# Side-chain requirements of a minibinder against bacterial riboflavin synthase

The target, riboflavin synthase: MFSGLVEAVGRLRSRTPRSGGARLEVECALAGEPLRHGESVAVNGVCLTVAASGAHGFAADLSPETLSRTTLGRVPVGGRVNVERALRVTDRLGGHIVLGHVDATAAVRAVQLLEAFRVLRVALPPALAPEVAEKGSVAVDGVSLTVAAVGGDWFEVAVIPATLEGTTLKDRRVGDLVNLETDVLAKYVRRALGEGRASLETVLAGWGHAEG

The starting binder, 63 residues long: LKLSRRDLRALRRQARRYARKVLEPYEAGDEEALARALERDRAKFDRLFIGAYRRAERRARRQ

Predicted complex (target, then binder):
């Protein structure tokens, strides 16, 4: 379990195929102690188990499903990745709960440069649309972000300078794929409202598009 | 990772409370109450979820 506050930008050193899956080797510098065997680490928002580690990085195994359903099968060797170690019992939650269970990949549709800020417009898969709302949280490549706007098949996030400098989001261009994980609270709200509050869902659906 | 039935019930209950706390001030146009609900009741959900998740992790390790 993670907070969506990226700790380091690492580099993919290798991705070696194995019987249907792969082993990733990631070069990164994390503050504090090195990652340990069996520890959870998020790579671009994908929860992986550390298979081996050292002072300069770690290795983790990918299932066939992780390779096919996330961007991790497509990051080029030498490419940069967001890295976050799992929350410890004593850690404070800085962003929002990020499980590292990517829901979908989606394309960056637009990048708007506003001085030191960037607004990313990202495709919103129809299956996830009920779980993304203005002022809500979403994880993009493992980065906890606040949703600035939602359209019919897209959402936008405003990325502040510190997040741009501390993550791979500064490198995103139109057409790039990113990993999406919607907010677990939003999933539970969707479930709770669908179980007997259909009229409430209709009312709340107008909230993100407040009409004059 | 499977959450216990007890933990799932608590999370579902809190999600319903969160949804209700958002709807009431939204319909009333009370932006301050809305902001408080989005922050406070979200924090309560997060605390319940973190506890449930860690209990499930401990169970999985005993396998």
């Amino acid at each position: 379990m993670f907070s969506g506050l990226v700790e380091a930008v690492g580099r993919l050193r290798s991705r070696t195929p194995r019987s249907g899956g792969a082993r990733l080797e990631v070069e990164c510098a994390l503050a504090g102690e090195p990652l340990r065997h069996g520890e959870s680490v998020a790579v671009n928002g994908v929860c992986l188990t550390v298979a081996a580690s050292g002072a300069h990085g770690f290795a983790a195994d990918l299932s066939p499903e992780t390779l096919s359903r996330t961007t991790l099968g497509r990051v080029p060797v030498g490419g940069r990745v967001n890295v976050e170690r799992a929350l410890r019992v004593t850690d404070r939650l800085g962003g929002h709960i990020v499980l590292g269970h990517v829901d979908a990949t989606a394309a960056v549709r637009a990048v708007q440069l506003l001085e030191a800020f960037r607004v990313l417009r990202v495709a919103l898969p129809p299956a996830l649309a009920p779980e993304v709302a203005e002022k809500g949280s979403v994880a993009v490549d493992g980065v906890s972000l606040t949703v600035a706007a939602v359209g019919g098949d897209w959402f936008e996030v405003a990325v502040i300078p510190a997040t741009l400098e501390g993550t791979t989001l500064k490198d995103r261009r139109v057409g790039d794929l990113v990993n999406l994980e919607t907010d677990v609270l939003a999933k539970y709200v969707r479930r709770a409202l669908g179980e007997g509050r259909a009229s409430l869902e209709t009312v709340l659906a107008g909230w993100g598009h407040a009409e004059g | 990772l499977k959450l216990s039935r007890r933990d799932l019930r608590a999370l579902r209950r809190q999600a319903r409370r969160y949804a209700r706390k958002v709807l009431e001030p939204y319909e009333a146009g009370d932006e301050e109450a809305l902001a408080r609900a989005l922050e406070r009741d979200r924090a309560k959900f997060d605390r319940l979820f973190i506890g449930a998740y860690r209990r499930a992790e401990r169970r999985a390790r005993r396998q």

The site centered on a target helix bearing V184, L185, Y188, R191 and A192, flanked by K135 and by a largely nonpolar loop surface including M1, V89, L93 and I97. Binder helix 1 lay along the target helix, while helix 2 also covered the loops. All structures and binding effects described here came from computational prediction, not laboratory measurement. Each variant was made from, and compared with, the best design so far, termed the baseline.

## The helix 2 face and target Y188

F45Y added a hydroxyl to binder F45, which rested against target V184, L185 and Y188. Judged against the baseline, it conferred greatly diminished predicted binding. The complex could not be modelled reliably, but this nonpolar surface may lack room or a partner for a hydroxyl.

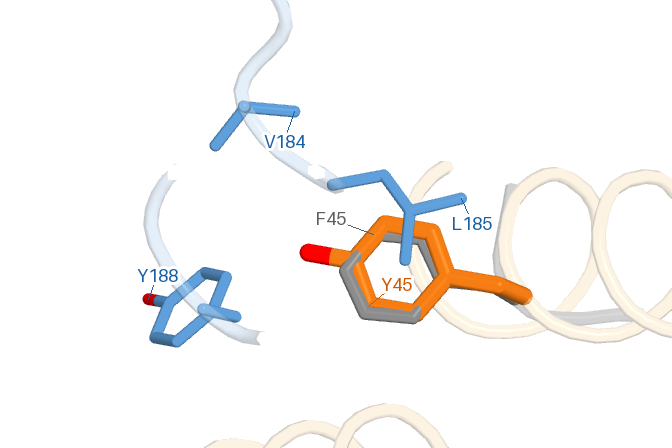
F45Y beside target V184, L185 and Y188, with the old side chain gray, the new one orange and target residues blue. Here and below, any dashes link polar atoms that lie close in one sampled model; the text counts only contacts that most of the models share.

L11G and I50W together replaced binder residues touching target Y188 and M1, respectively. For this variant, modelled association was strongly disfavored. No dependable binding geometry emerged; glycine may have loosened helix 1, or tryptophan may have crowded the target loops.

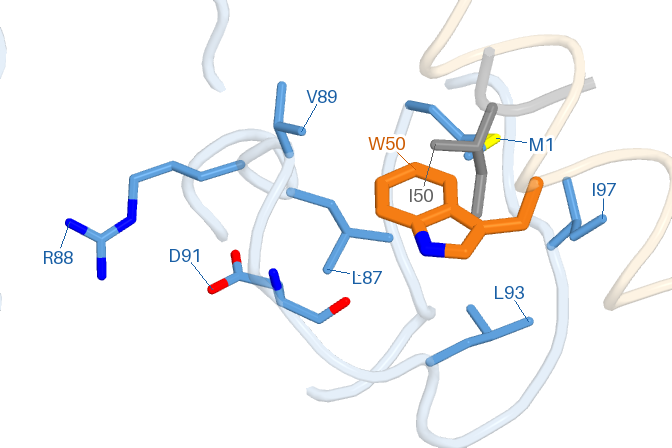
I50W among target loop residues including M1, V89, L93 and I97.

L8D placed a carboxylate where binder L8 leaned on target Y188. The predicted outcome was a large gain of affinity, and the variant became the baseline. D8 hydrogen-bonded to Y188 and formed a salt bridge with target R191, while binder R12 gained one with target E195. Aspartate apparently satisfied polar groups that leucine could not.

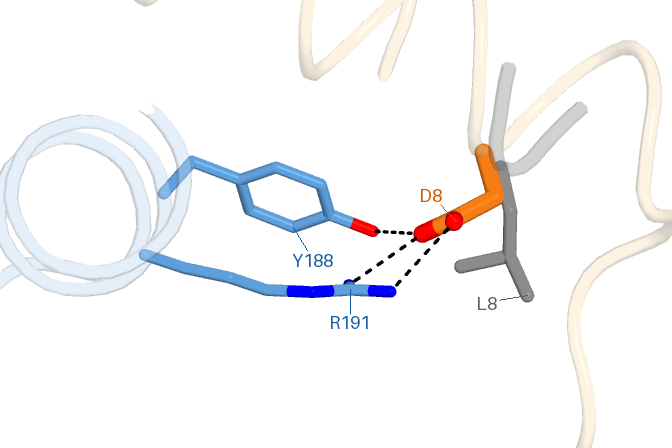
L8D beside target Y188 and R191.

D8L reverted that aspartate, and the accompanying D46N neutralized a binder residue lying against target L93 and I97. The pair was computed to destabilize binding. N46 kept the same neighbors, whereas L8 made only nonpolar contact with Y188 and the R12 bridge to target E195 disappeared. Those lost polar bonds were the likelier cause, although D46N was not assessed separately.

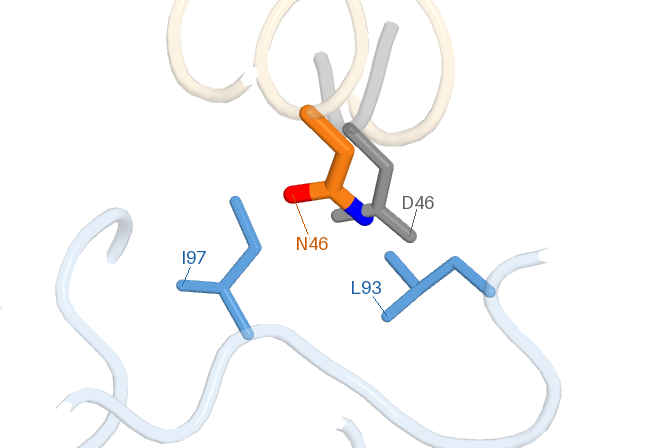
D46N beside target L93 and I97.

F45L removed the binder ring that spanned target V184, L185 and Y188. The prediction was that binding would be severely compromised. Leucine reached only L185; binder Y18 also shifted from target L185 to V189 and W207, and binder D46 lost target L93. Together with F45Y, this suggested a need for a broad, wholly nonpolar ring.

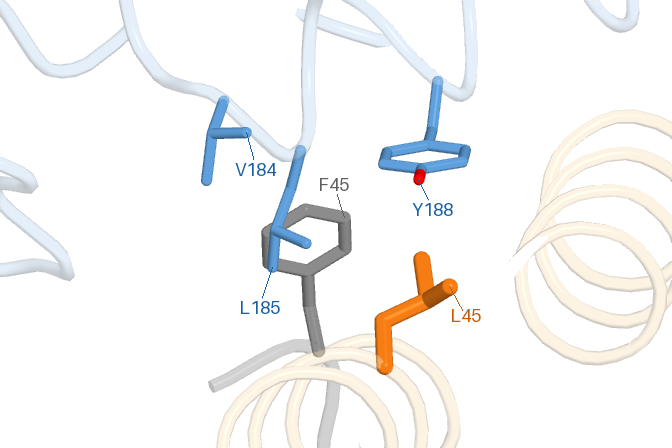
F45L beside target V184, L185 and Y188.

## Arginines and nonpolar contacts along both helices

R12W was combined with R42N. Binder R12 touched target Y188 and the like-charged R191 while pairing with E195; binder R42 touched target L185 and paired with D183. With both mutations, the target was expected to be held far more weakly. W12 still met Y188 and R191, and N42 still met L185, but both salt bridges were gone, and either loss may have mattered.

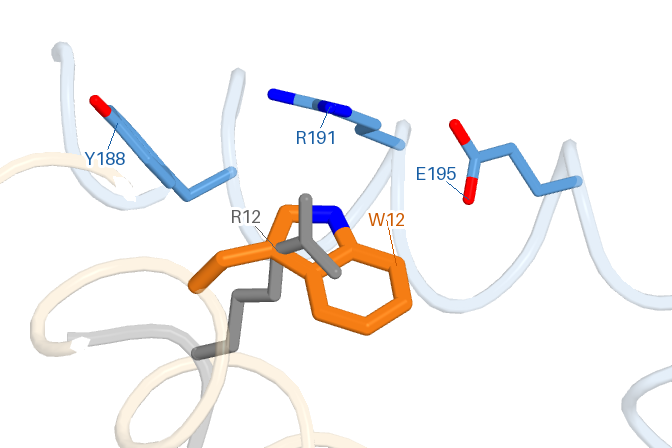
R12W beside target Y188, R191 and E195.

R16V shortened a helix 1 side chain that lay over target A192. Relative to the baseline, it diminished predicted binding. Valine only grazed A192, and new contacts from binder E31 and L34 to target K135 did not compensate. Its short reach and modest helix propensity were plausible causes.

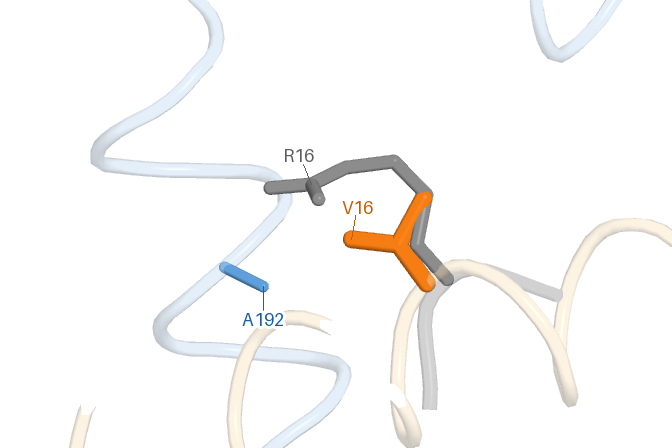
R16V beside target A192.

L11M exchanged a binder leucine on target Y188 for a more flexible side chain. Association was disfavored in the model. Methionine also touched Y188, so the contacts did not explain the difference.

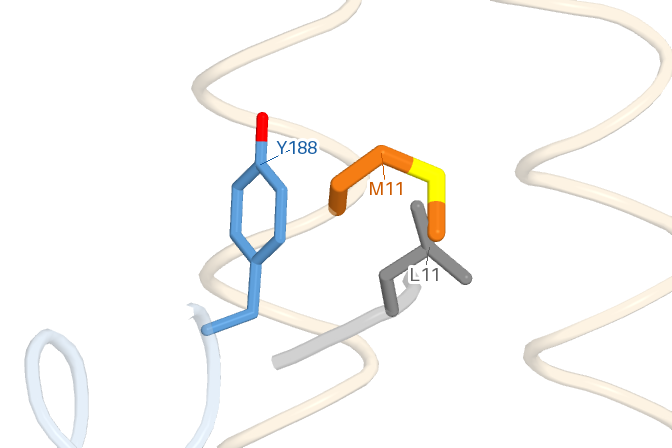
L11M beside target Y188.

F49W enlarged the helix 2 ring seated among target M1, I97, L99 and V184. A large loss of affinity was predicted. Tryptophan gained target Y188 but left M1, and binder Y53 lost L99, suggesting that the larger ring could not sit as phenylalanine had.

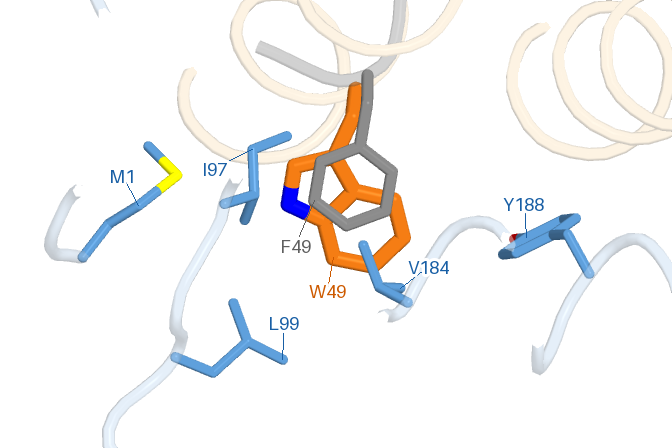
F49W among target M1, I97, L99, V184 and Y188.

R12L and R54W replaced two binder arginines: R12, beside target Y188, R191 and E195, and R54, which touched target V89 and hydrogen-bonded to the R88 backbone. The computed effect on binding was stabilizing, and both entered the baseline. L12 lay against target Y188, R191 and A192, while W54 covered target M1, L87, R88 and V89. Binder D8 also settled against Y188, and binder Y53 hydrogen-bonded to the M1 backbone. Relief of repulsion near R191 or broader loop coverage may have outweighed the arginines' lost polar bonds, but neither mutation was isolated.

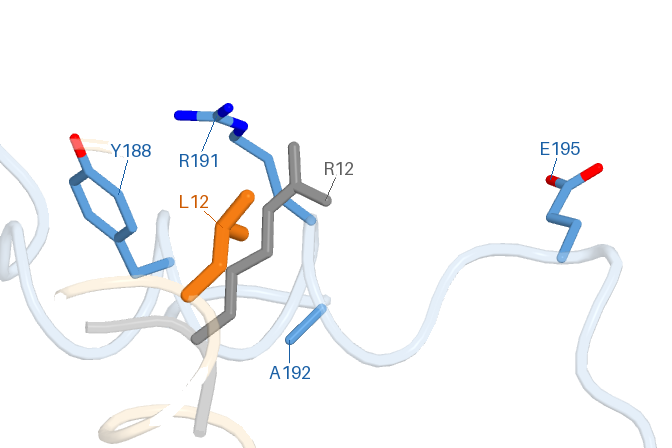
R12L beside target Y188, R191, A192 and E195.

## The periphery near target W207 and K135

A19F and L23F introduced rings late in helix 1, where A19 skimmed target V189, L193 and V203, and L23 just reached V203. The target was predicted to be held about equally tightly, so the baseline stood. F19 contacted target V189, L193, L204 and W207, and F23 also met W207. Why the added contact brought no benefit was unclear.

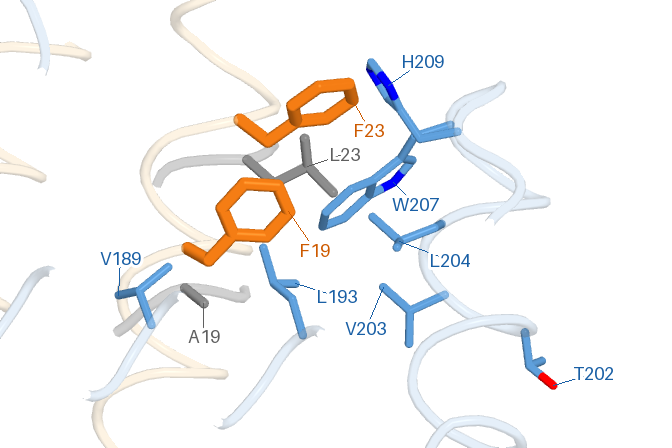
A19F and L23F near target residues including V189, L193, L204 and W207.

L3F and Y18L altered a binder loop residue that brushed target Y188 and a helix 1 residue resting on target L185. Together they conferred weaker predicted binding than the baseline. F3 remained marginal, and L18 kept L185 while adding target W207. Binder V22 gained W207 and binder F49 gained Y188, but D8 lay less snugly against Y188. These mixed changes singled out neither mutation.

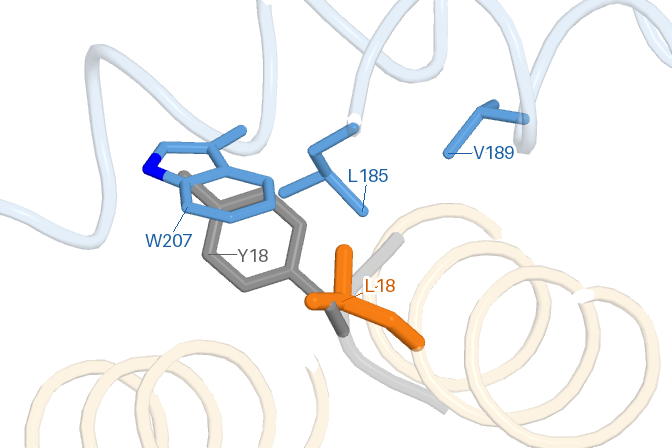
Y18L beside target L185, V189 and W207.

A35E added a charge at a helix 2 position with no persistent target contact. Modelled association was on par with the baseline, which was retained. Glutamate likewise found no partner, probably explaining the neutrality, although binder Y26 and I50 gained contacts with target G206 and L93, respectively.

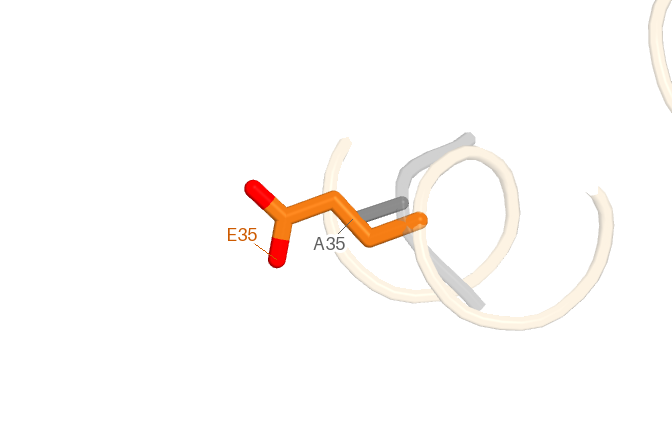
A35E, with no target residue close enough to be drawn.

L23F was next paired with I50L, at binder positions that grazed target V203 and rested on target M1, respectively. Essentially no change in affinity was predicted, and neither mutation was kept. F23 met target T202 and V203, L50 retained M1, and binder L34 reached target K135. The nonpolar exchanges appeared to be merely tolerated.

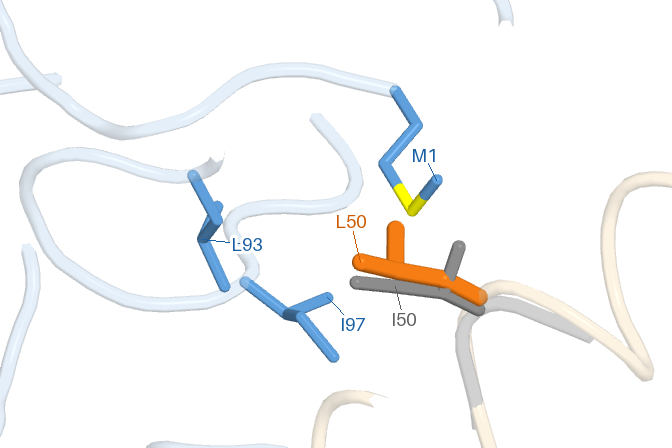
I50L beside target M1, L93 and I97.

L38M lengthened a helix 2 side chain that scarcely reached target K135. The prediction was that binding would improve, and the mutation joined the baseline. M38 and binder L34 both lay against K135, plausibly because unbranched methionine could extend along the hydrocarbon portion of the lysine.

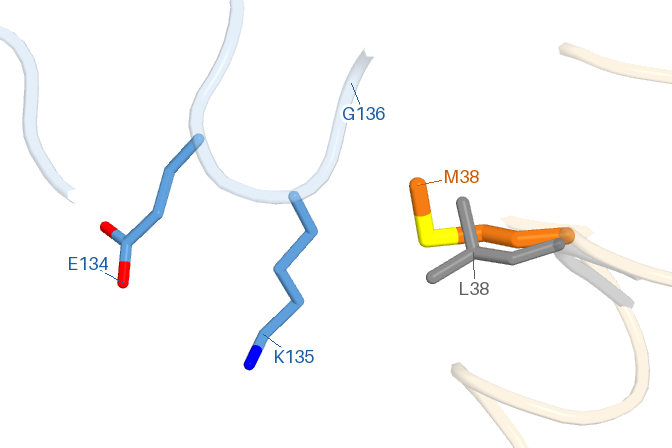
L38M beside target E134, K135 and G136.

## The surface around target Y188 and R191

L12Y put a ring where binder L12 contacted target Y188, R191 and A192. With this mutation, the target was expected to be held more weakly. Tyrosine lost Y188, and binder R16 lost its hydrogen bond to the A192 backbone, suggesting that the ring fitted poorly.

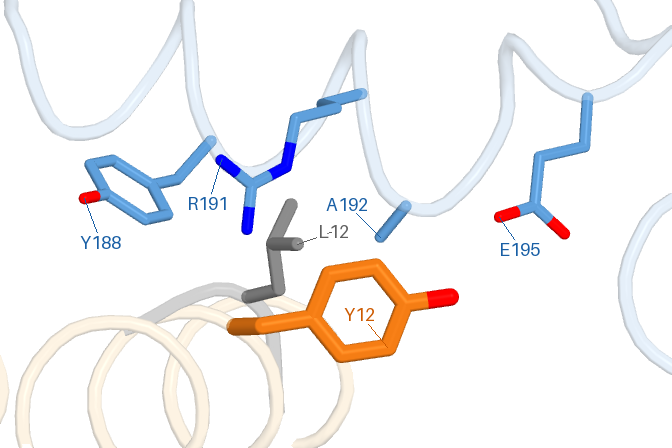
L12Y beside target Y188, R191, A192 and E195.

L3W enlarged the binder loop residue at the fringe of target Y188. Judged against the baseline, it reduced predicted binding. W3 hydrogen-bonded to Y188, but binder D8 lost its close fit there, as in the variant containing L3F. Bulk at position 3 may therefore disturb D8.

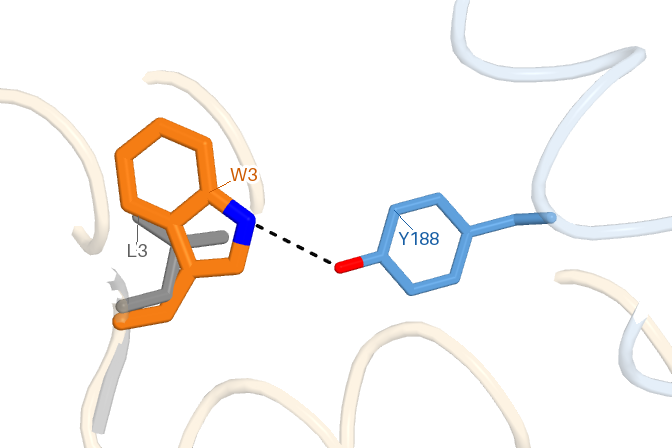
L3W beside target Y188.

L12D substituted an acid for the binder leucine lying across target Y188, R191 and A192. Computed association was disfavored relative to the baseline. D12 formed a salt bridge with R191 but sat near the like-charged target E195, and binder D8 again eased away from Y188. Repulsion and lost nonpolar contact probably outweighed the new bridge.

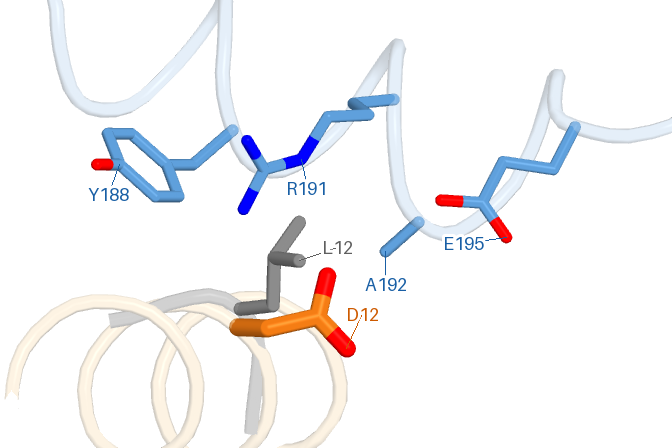
L12D beside target Y188, R191, A192 and E195.

## The interface as a whole

The best design carried L8D, R12L, L38M and R54W, and was predicted to bind far better than the starting binder.

Its sequence: LKLSRRDDRALLRQARRYARKVLEPYEAGDEEALARAMERDRAKFDRLFIGAYWRAERRARRQ

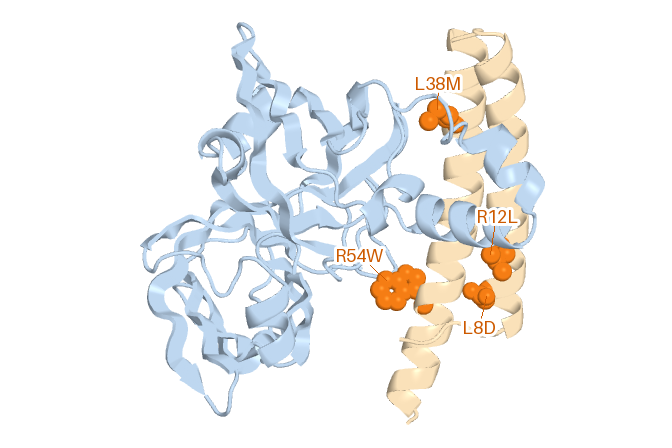
The final complex, with the target pale blue, the binder pale orange and side chains differing from the start as orange spheres.

The predictions favored a nonpolar center, with binder F45 on target V184, L185 and Y188, and binder F49 between that helix and the loops. On helix 1, they favored aspartate at position 8 to bond with target Y188 and R191, and leucines at 11 and 12. On helix 2, methionine at 38 suited target K135. Tryptophan at 54 over the loops and arginine at 42 opposite target D183 were supported only by paired mutations.

The predictions argued against tyrosine or leucine at binder position 45, tryptophan at 49 or 3, valine at 16, methionine at 11, and tyrosine or aspartate at 12. Added rings at 19 and 23 brought no evident gain. Charge depended on placement: an acid paired with target R191 was favored where it also hydrogen-bonded to Y188, but disfavored where it approached E195.